# Nanobody substitutions against a UPF0033 domain-containing protein

The surface this nanobody covered comprised a loop, the helix that follows it and part of a second helix, where hydrophobic side chains lay beside lysines. It belonged to a UPF0033 domain-containing protein from Pseudomonadota.

Target sequence: MDLEIDVVGLRCPLPVLKLKKRIEPLRPGSTIRLQTSDPTTLKDVPAYCRLAGHQVVSMQSIDPPYEFIIRMAD

Starting nanobody: QLQLVESGGGLVQAGGSMRLSCAASGSISGYYMGWHRQAPGKQRELVAAIHGGSAGYDDSVKGRFTISRDNTKNTVYLQMNSLKVEDTAVYYCARDSISSYDFQYWGQGTQVTVSS

All structures and binding outcomes here were computed, not measured. Numbering is sequential along each chain and follows no antibody scheme.

At the start, the binder's Tyr32, Leu46, Ala49 and His51 together covered target Pro13, Leu14 and Leu17. Binder Asp58 and Asp96 formed salt bridges with target Lys18 and Lys20, respectively. Each design was made from, and compared with, the best one so far, called the baseline.

## 1. Positions 54 and 56

Threonine in place of Ser54 and aspartate in place of Gly56 were predicted to be very harmful. Both original CDR2 residues had met target Cys12, the glycine through a backbone hydrogen bond, but the variant could not be placed reliably. Crowding against the target loop was plausible, though neither substitution was isolated.

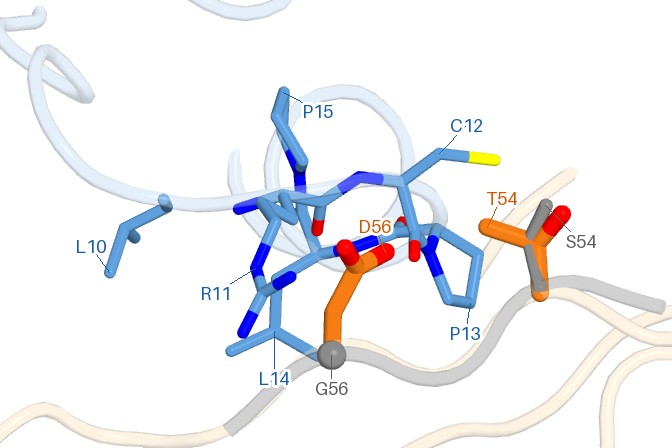
Thr54 and Asp56 overlaid on the earlier pose near target Leu10 to Pro15, with old side chains gray, new ones orange and target residues blue. Each close-up shows one of several predicted models, with close polar atoms joined by dashes; only those that persist from model to model count as bonds in the text.

## 2. Position 104

Aspartate in place of Gln104 came out ahead in the prediction and became the baseline. The CDR3 glutamine had lacked a steady partner, whereas aspartate formed a salt bridge with target Lys20. Binder Ser97 also gained a backbone hydrogen bond to that lysine. The gains apparently outweighed the like charge of nearby target Glu24 and the loss of the binder's Asp96 salt bridge and Gly56 hydrogen bond.

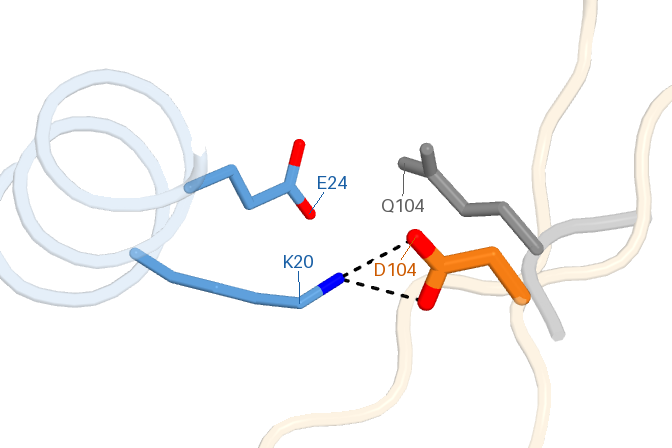
Aspartate in place of Gln104, with target Lys20 and Glu24.

## 3. Positions 56 and 58

With tyrosine in place of Gly56 and glutamate in place of Asp58, the design scored far below the baseline. Gly56 had skimmed target Arg11 to Leu14, and Asp58 had paired with target Lys18. No dependable pose emerged. A ring may not have fitted where glycine lay, but the longer acid could also have contributed.

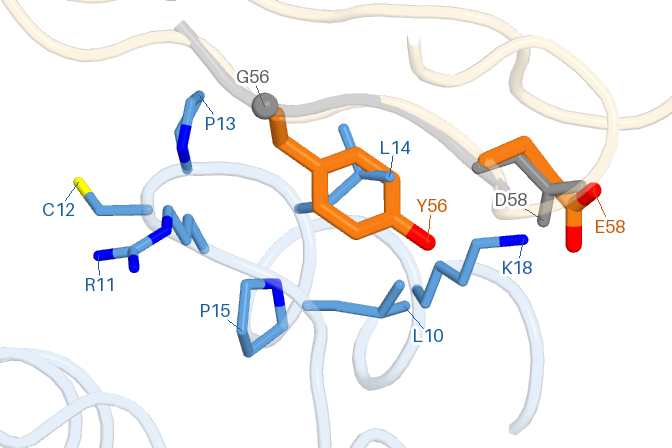
Tyr56 and Glu58 overlaid on the earlier pose, with target Leu10 to Pro15 and Lys18.

## 4. Positions 50 and 51

Phenylalanine in place of Ile50, with methionine in place of His51, was predicted to destabilize the complex greatly. In CDR2, His51 had rested against target Pro13, which Ile50 only grazed. The new binding geometry was uncertain. Flat rings often suit proline, so losing the histidine was one possible cause.

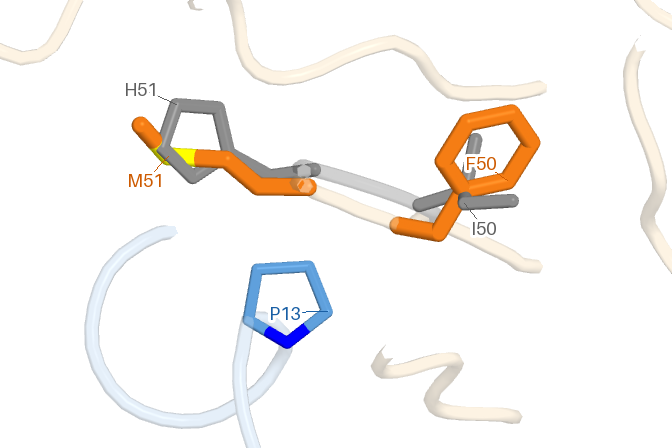
Phe50 and Met51, with target Pro13.

## 5. Positions 54 and 97

Aspartate in place of Ser54 and glycine in place of Ser97 were predicted to be harmless but brought no clear gain, and the baseline stayed. Asp54 still lay against target Cys12, and Gly97 kept the backbone hydrogen bond to target Lys20. Neither contact seemed to need serine's hydroxyl.

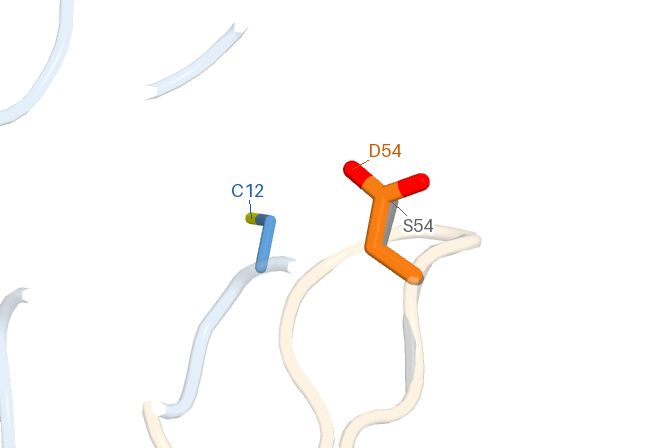
Aspartate in place of Ser54, with target Cys12.

## 6. Positions 98 and 100

A design with leucine in place of Ile98 and lysine in place of Ser100 was predicted to bind better, and both CDR3 substitutions were kept. Ile98 had contacted target Tyr48 and Leu51; leucine lay against Val16 and Tyr48, spanning the two helices. Where Ser100 had only brushed the target, Lys100 made a backbone-to-backbone hydrogen bond with Leu51 and leaned on Ala52. The gain seemed to reflect fit more than charge, though either substitution could have supplied it.

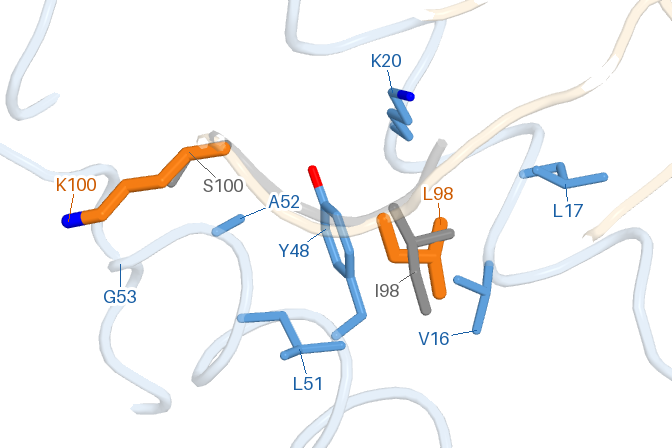
Leu98 and Lys100, with target residues including Val16, Tyr48, Leu51 and Ala52.

## 7. Positions 50 and 104

Phenylalanine in place of Ile50 and glutamate in place of Asp104 scored above the baseline and were carried forward. Position 50 remained marginal to target Pro13. Asp104 had by then bridged target Lys20 and Lys21, near Glu24, and glutamate did the same. Binder Leu98 gained contact with target Lys20, while binder Asp96 and Ser97 lost interactions, so the contacts did not clearly explain the gain. The tolerance of Phe50 here pointed to Met51 as the likelier problem in design 4.

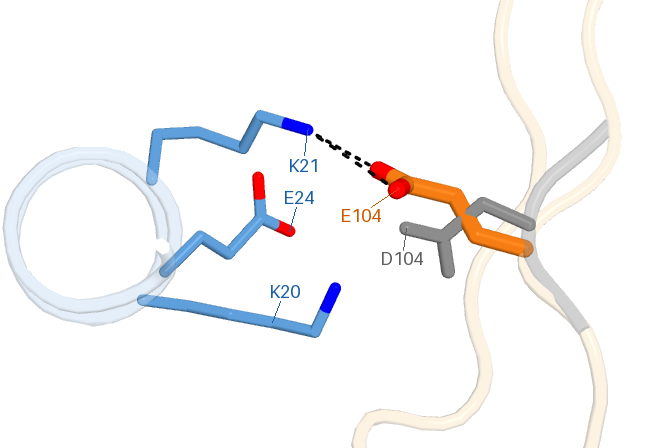
Glutamate in place of Asp104, with target Lys20, Lys21 and Glu24.

## 8. Position 57

Tryptophan in place of Tyr57 came out far behind in the prediction. This CDR2 tyrosine had made only glancing contact with target Leu10 and Leu14, too little to explain why the variant had no reliable placement. The larger ring may have disturbed CDR2 itself.

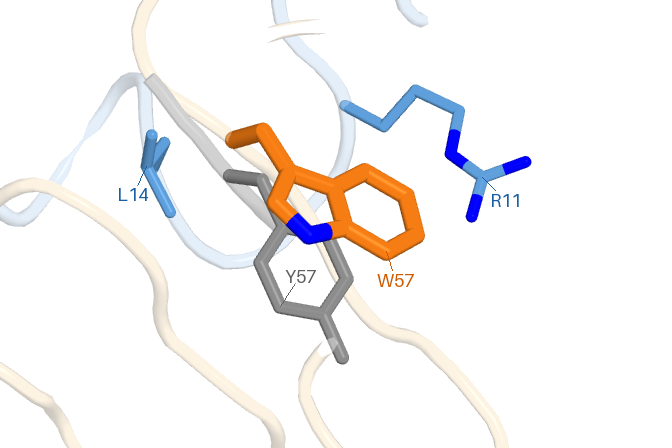
Tryptophan in place of Tyr57, with target Arg11 and Leu14.

## 9. Position 32

With methionine in place of Tyr32 in CDR1, the nanobody was predicted to bind far worse. Methionine still met target Pro13 and Leu17, but the pose shifted. Binder Asp96 lost its salt bridge to target Lys20, present again in the baseline, and binder Leu98 left target Val16 and Lys20. New contacts from binder Ser54 and Tyr101 did not compensate, suggesting that Tyr32 had helped orient the whole interface.

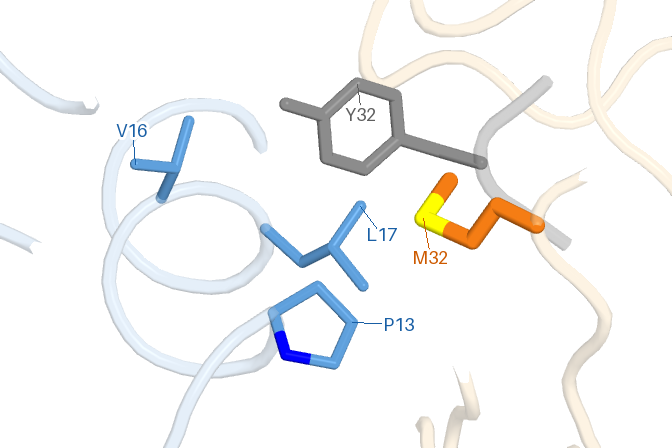
Methionine in place of Tyr32, with target Pro13, Val16 and Leu17.

## 10. Position 55

Lysine in place of Ala55 scored about level with the baseline and was not kept. Both residues only skirted target Arg11, Cys12 and Pro13, so the added length and charge in CDR2 probably faced solvent.

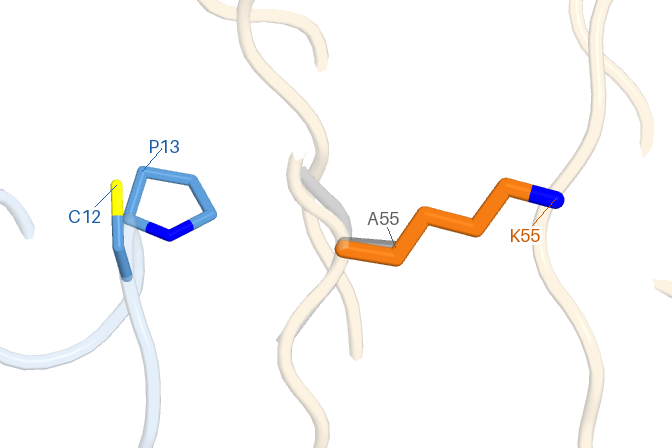
Lysine in place of Ala55, with target Cys12 and Pro13.

## 11. Positions 58 and 100

Glutamate in place of Asp58 and tryptophan in place of Lys100 were predicted to be strongly harmful. Glutamate preserved the salt bridge to target Lys18. Tryptophan lost both the backbone hydrogen bond with target Leu51 and the contact with Ala52, making it the likelier, though unproven, cause.

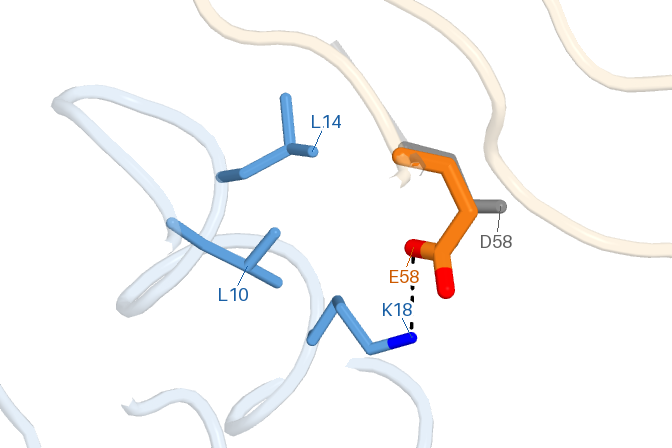
Glutamate in place of Asp58, with target Leu10, Leu14 and Lys18.

## 12. Positions 98 and 104

Glutamate in place of Leu98, together with aspartate in place of Glu104, fell far behind in the prediction. Neither position held a steady contact: the packing against target Val16, Lys20 and Tyr48 vanished, as did the salt bridges to Lys20 and Lys21. Binder Lys100 also lost its hold. Since Asp104 had served in earlier baselines, the probable cause was a charge placed against a hydrophobic patch.

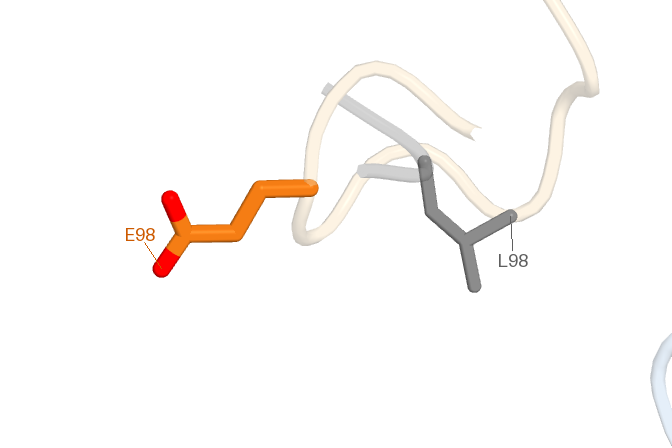
Glutamate in place of Leu98, with the old binder overlaid on the new pose and no target residue near enough to draw.

## 13. Positions 51 and 97

Isoleucine in place of both His51 and Ser97 was predicted to destabilize the complex severely. His51 had lain against target Pro13, while Ser97 had only grazed target Leu51. The variant gave no trustworthy pose. As in design 4, losing the histidine ring was a plausible cause, but it was not tested alone.

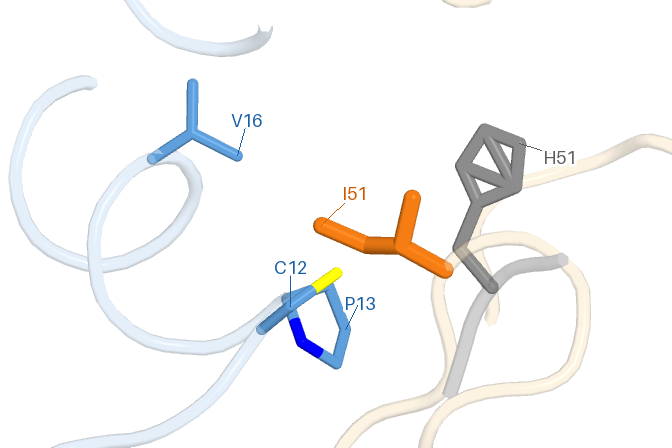
Isoleucine in place of His51, overlaid on the earlier pose, with target Cys12, Pro13 and Val16.

## 14. Position 32

Phenylalanine in place of Tyr32 scored far below the baseline. Tyrosine had covered target Pro13 and Leu17, and removing just its hydroxyl left the binding mode unresolved. Together with design 9, this suggested that hydrophobicity alone was insufficient here, although the contacts did not reveal the hydroxyl's role.

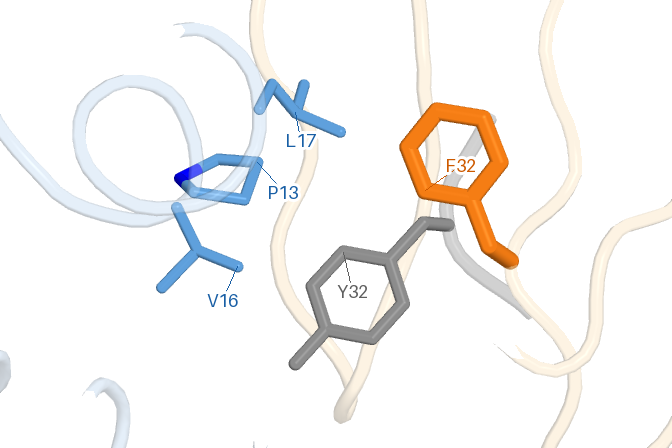
Phenylalanine in place of Tyr32, with target Pro13, Val16 and Leu17.

## 15. Positions 50 and 58

The design with valine in place of Phe50 and phenylalanine in place of Asp58 was predicted to bind much worse. Position 50 stayed peripheral. Phe58 exchanged the salt bridge with target Lys18 for contact with Leu10 and Leu14, and binder Lys62 lost its hydrogen bond to the backbone of target Gly9. Hydrophobic contact seemed a poor replacement for these polar links, though Val50 may have shared the blame.

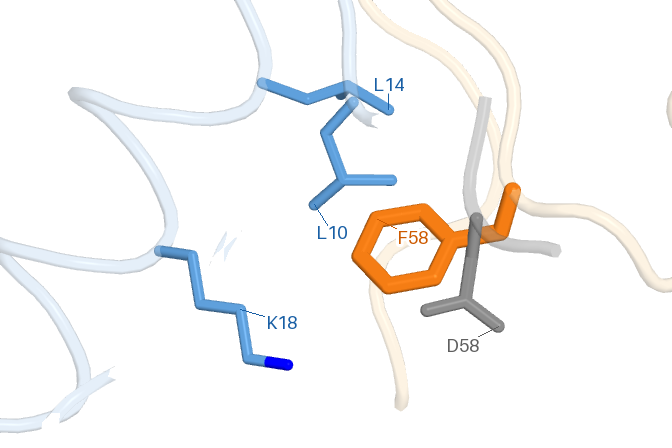
Phenylalanine in place of Asp58, with target Leu10, Leu14 and Lys18.

## 16. Position 56

Serine in place of Gly56 was predicted to be very harmful. Glycine had lain lightly along target Arg11 to Leu14, and even this small side chain prevented a reliable placement. The position probably lacked room or needed a backbone shape that favors glycine.

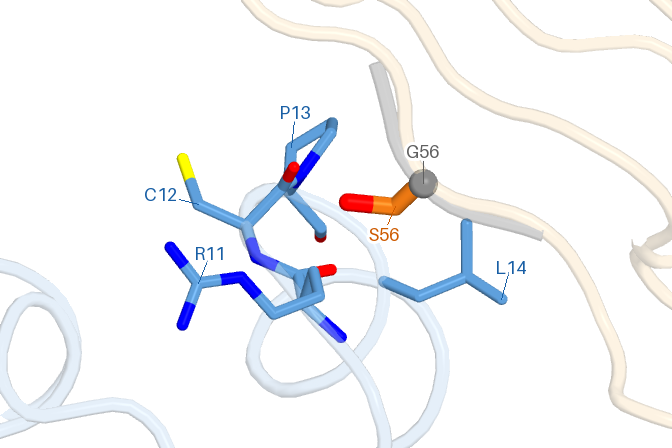
Serine in place of Gly56, overlaid on the earlier pose, with target Arg11 to Leu14.

## 17. Positions 56 and 100

Isoleucine in place of Gly56 and phenylalanine in place of Lys100 came out far behind in the prediction. Gly56 had bordered the target loop, and Lys100 had engaged target Leu51 and Ala52; the new contacts could not be assigned with confidence. Given design 16, losing glycine may have been enough.

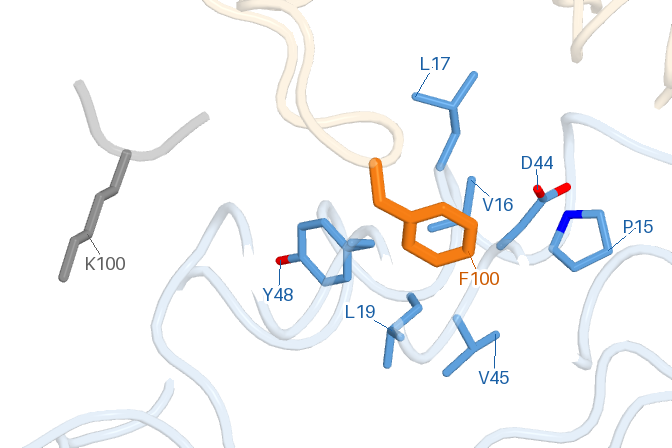
Phenylalanine in place of Lys100, overlaid on the earlier pose, with target residues including Val16, Val45 and Tyr48.

## What the predictions favored

Design 7 was the best overall and was predicted to bind far better than the start, with a confidently modelled interface. It carried phenylalanine in place of Ile50, leucine in place of Ile98, lysine in place of Ser100 and glutamate in place of Gln104.

Final nanobody: QLQLVESGGGLVQAGGSMRLSCAASGSISGYYMGWHRQAPGKQRELVAAFHGGSAGYDDSVKGRFTISRDNTKNTVYLQMNSLKVEDTAVYYCARDSLSKYDFEYWGQGTQVTVSS

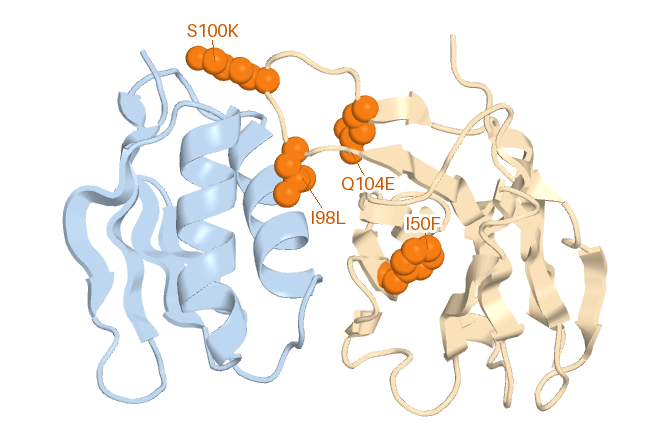
The final complex, with the target pale blue, the binder pale orange and side chains that differ from the start as orange spheres.

The predictions favored a binder that covered target Pro13 and Leu17 with tyrosine at 32, probably supported by histidine at 51, and kept glycine at 56 beside the target loop. Acids suited the target's lysines: binder Asp58 faced Lys18, Asp96 faced Lys20, and Glu104 reached Lys20 and Lys21. Toward the second helix, the favored pair was a hydrophobic leucine at 98 against target Val16 and Tyr48, and lysine at 100 with its backbone bonded to target Leu51.

Binder positions 54, 55 and 97 tolerated some change without benefit. The predictions argued against replacing Tyr32 or Gly56 and against tryptophan at 57. Less directly, paired substitutions argued against removing His51 or the acid at 58, placing an acid at 98, or putting a bulky aromatic at 100.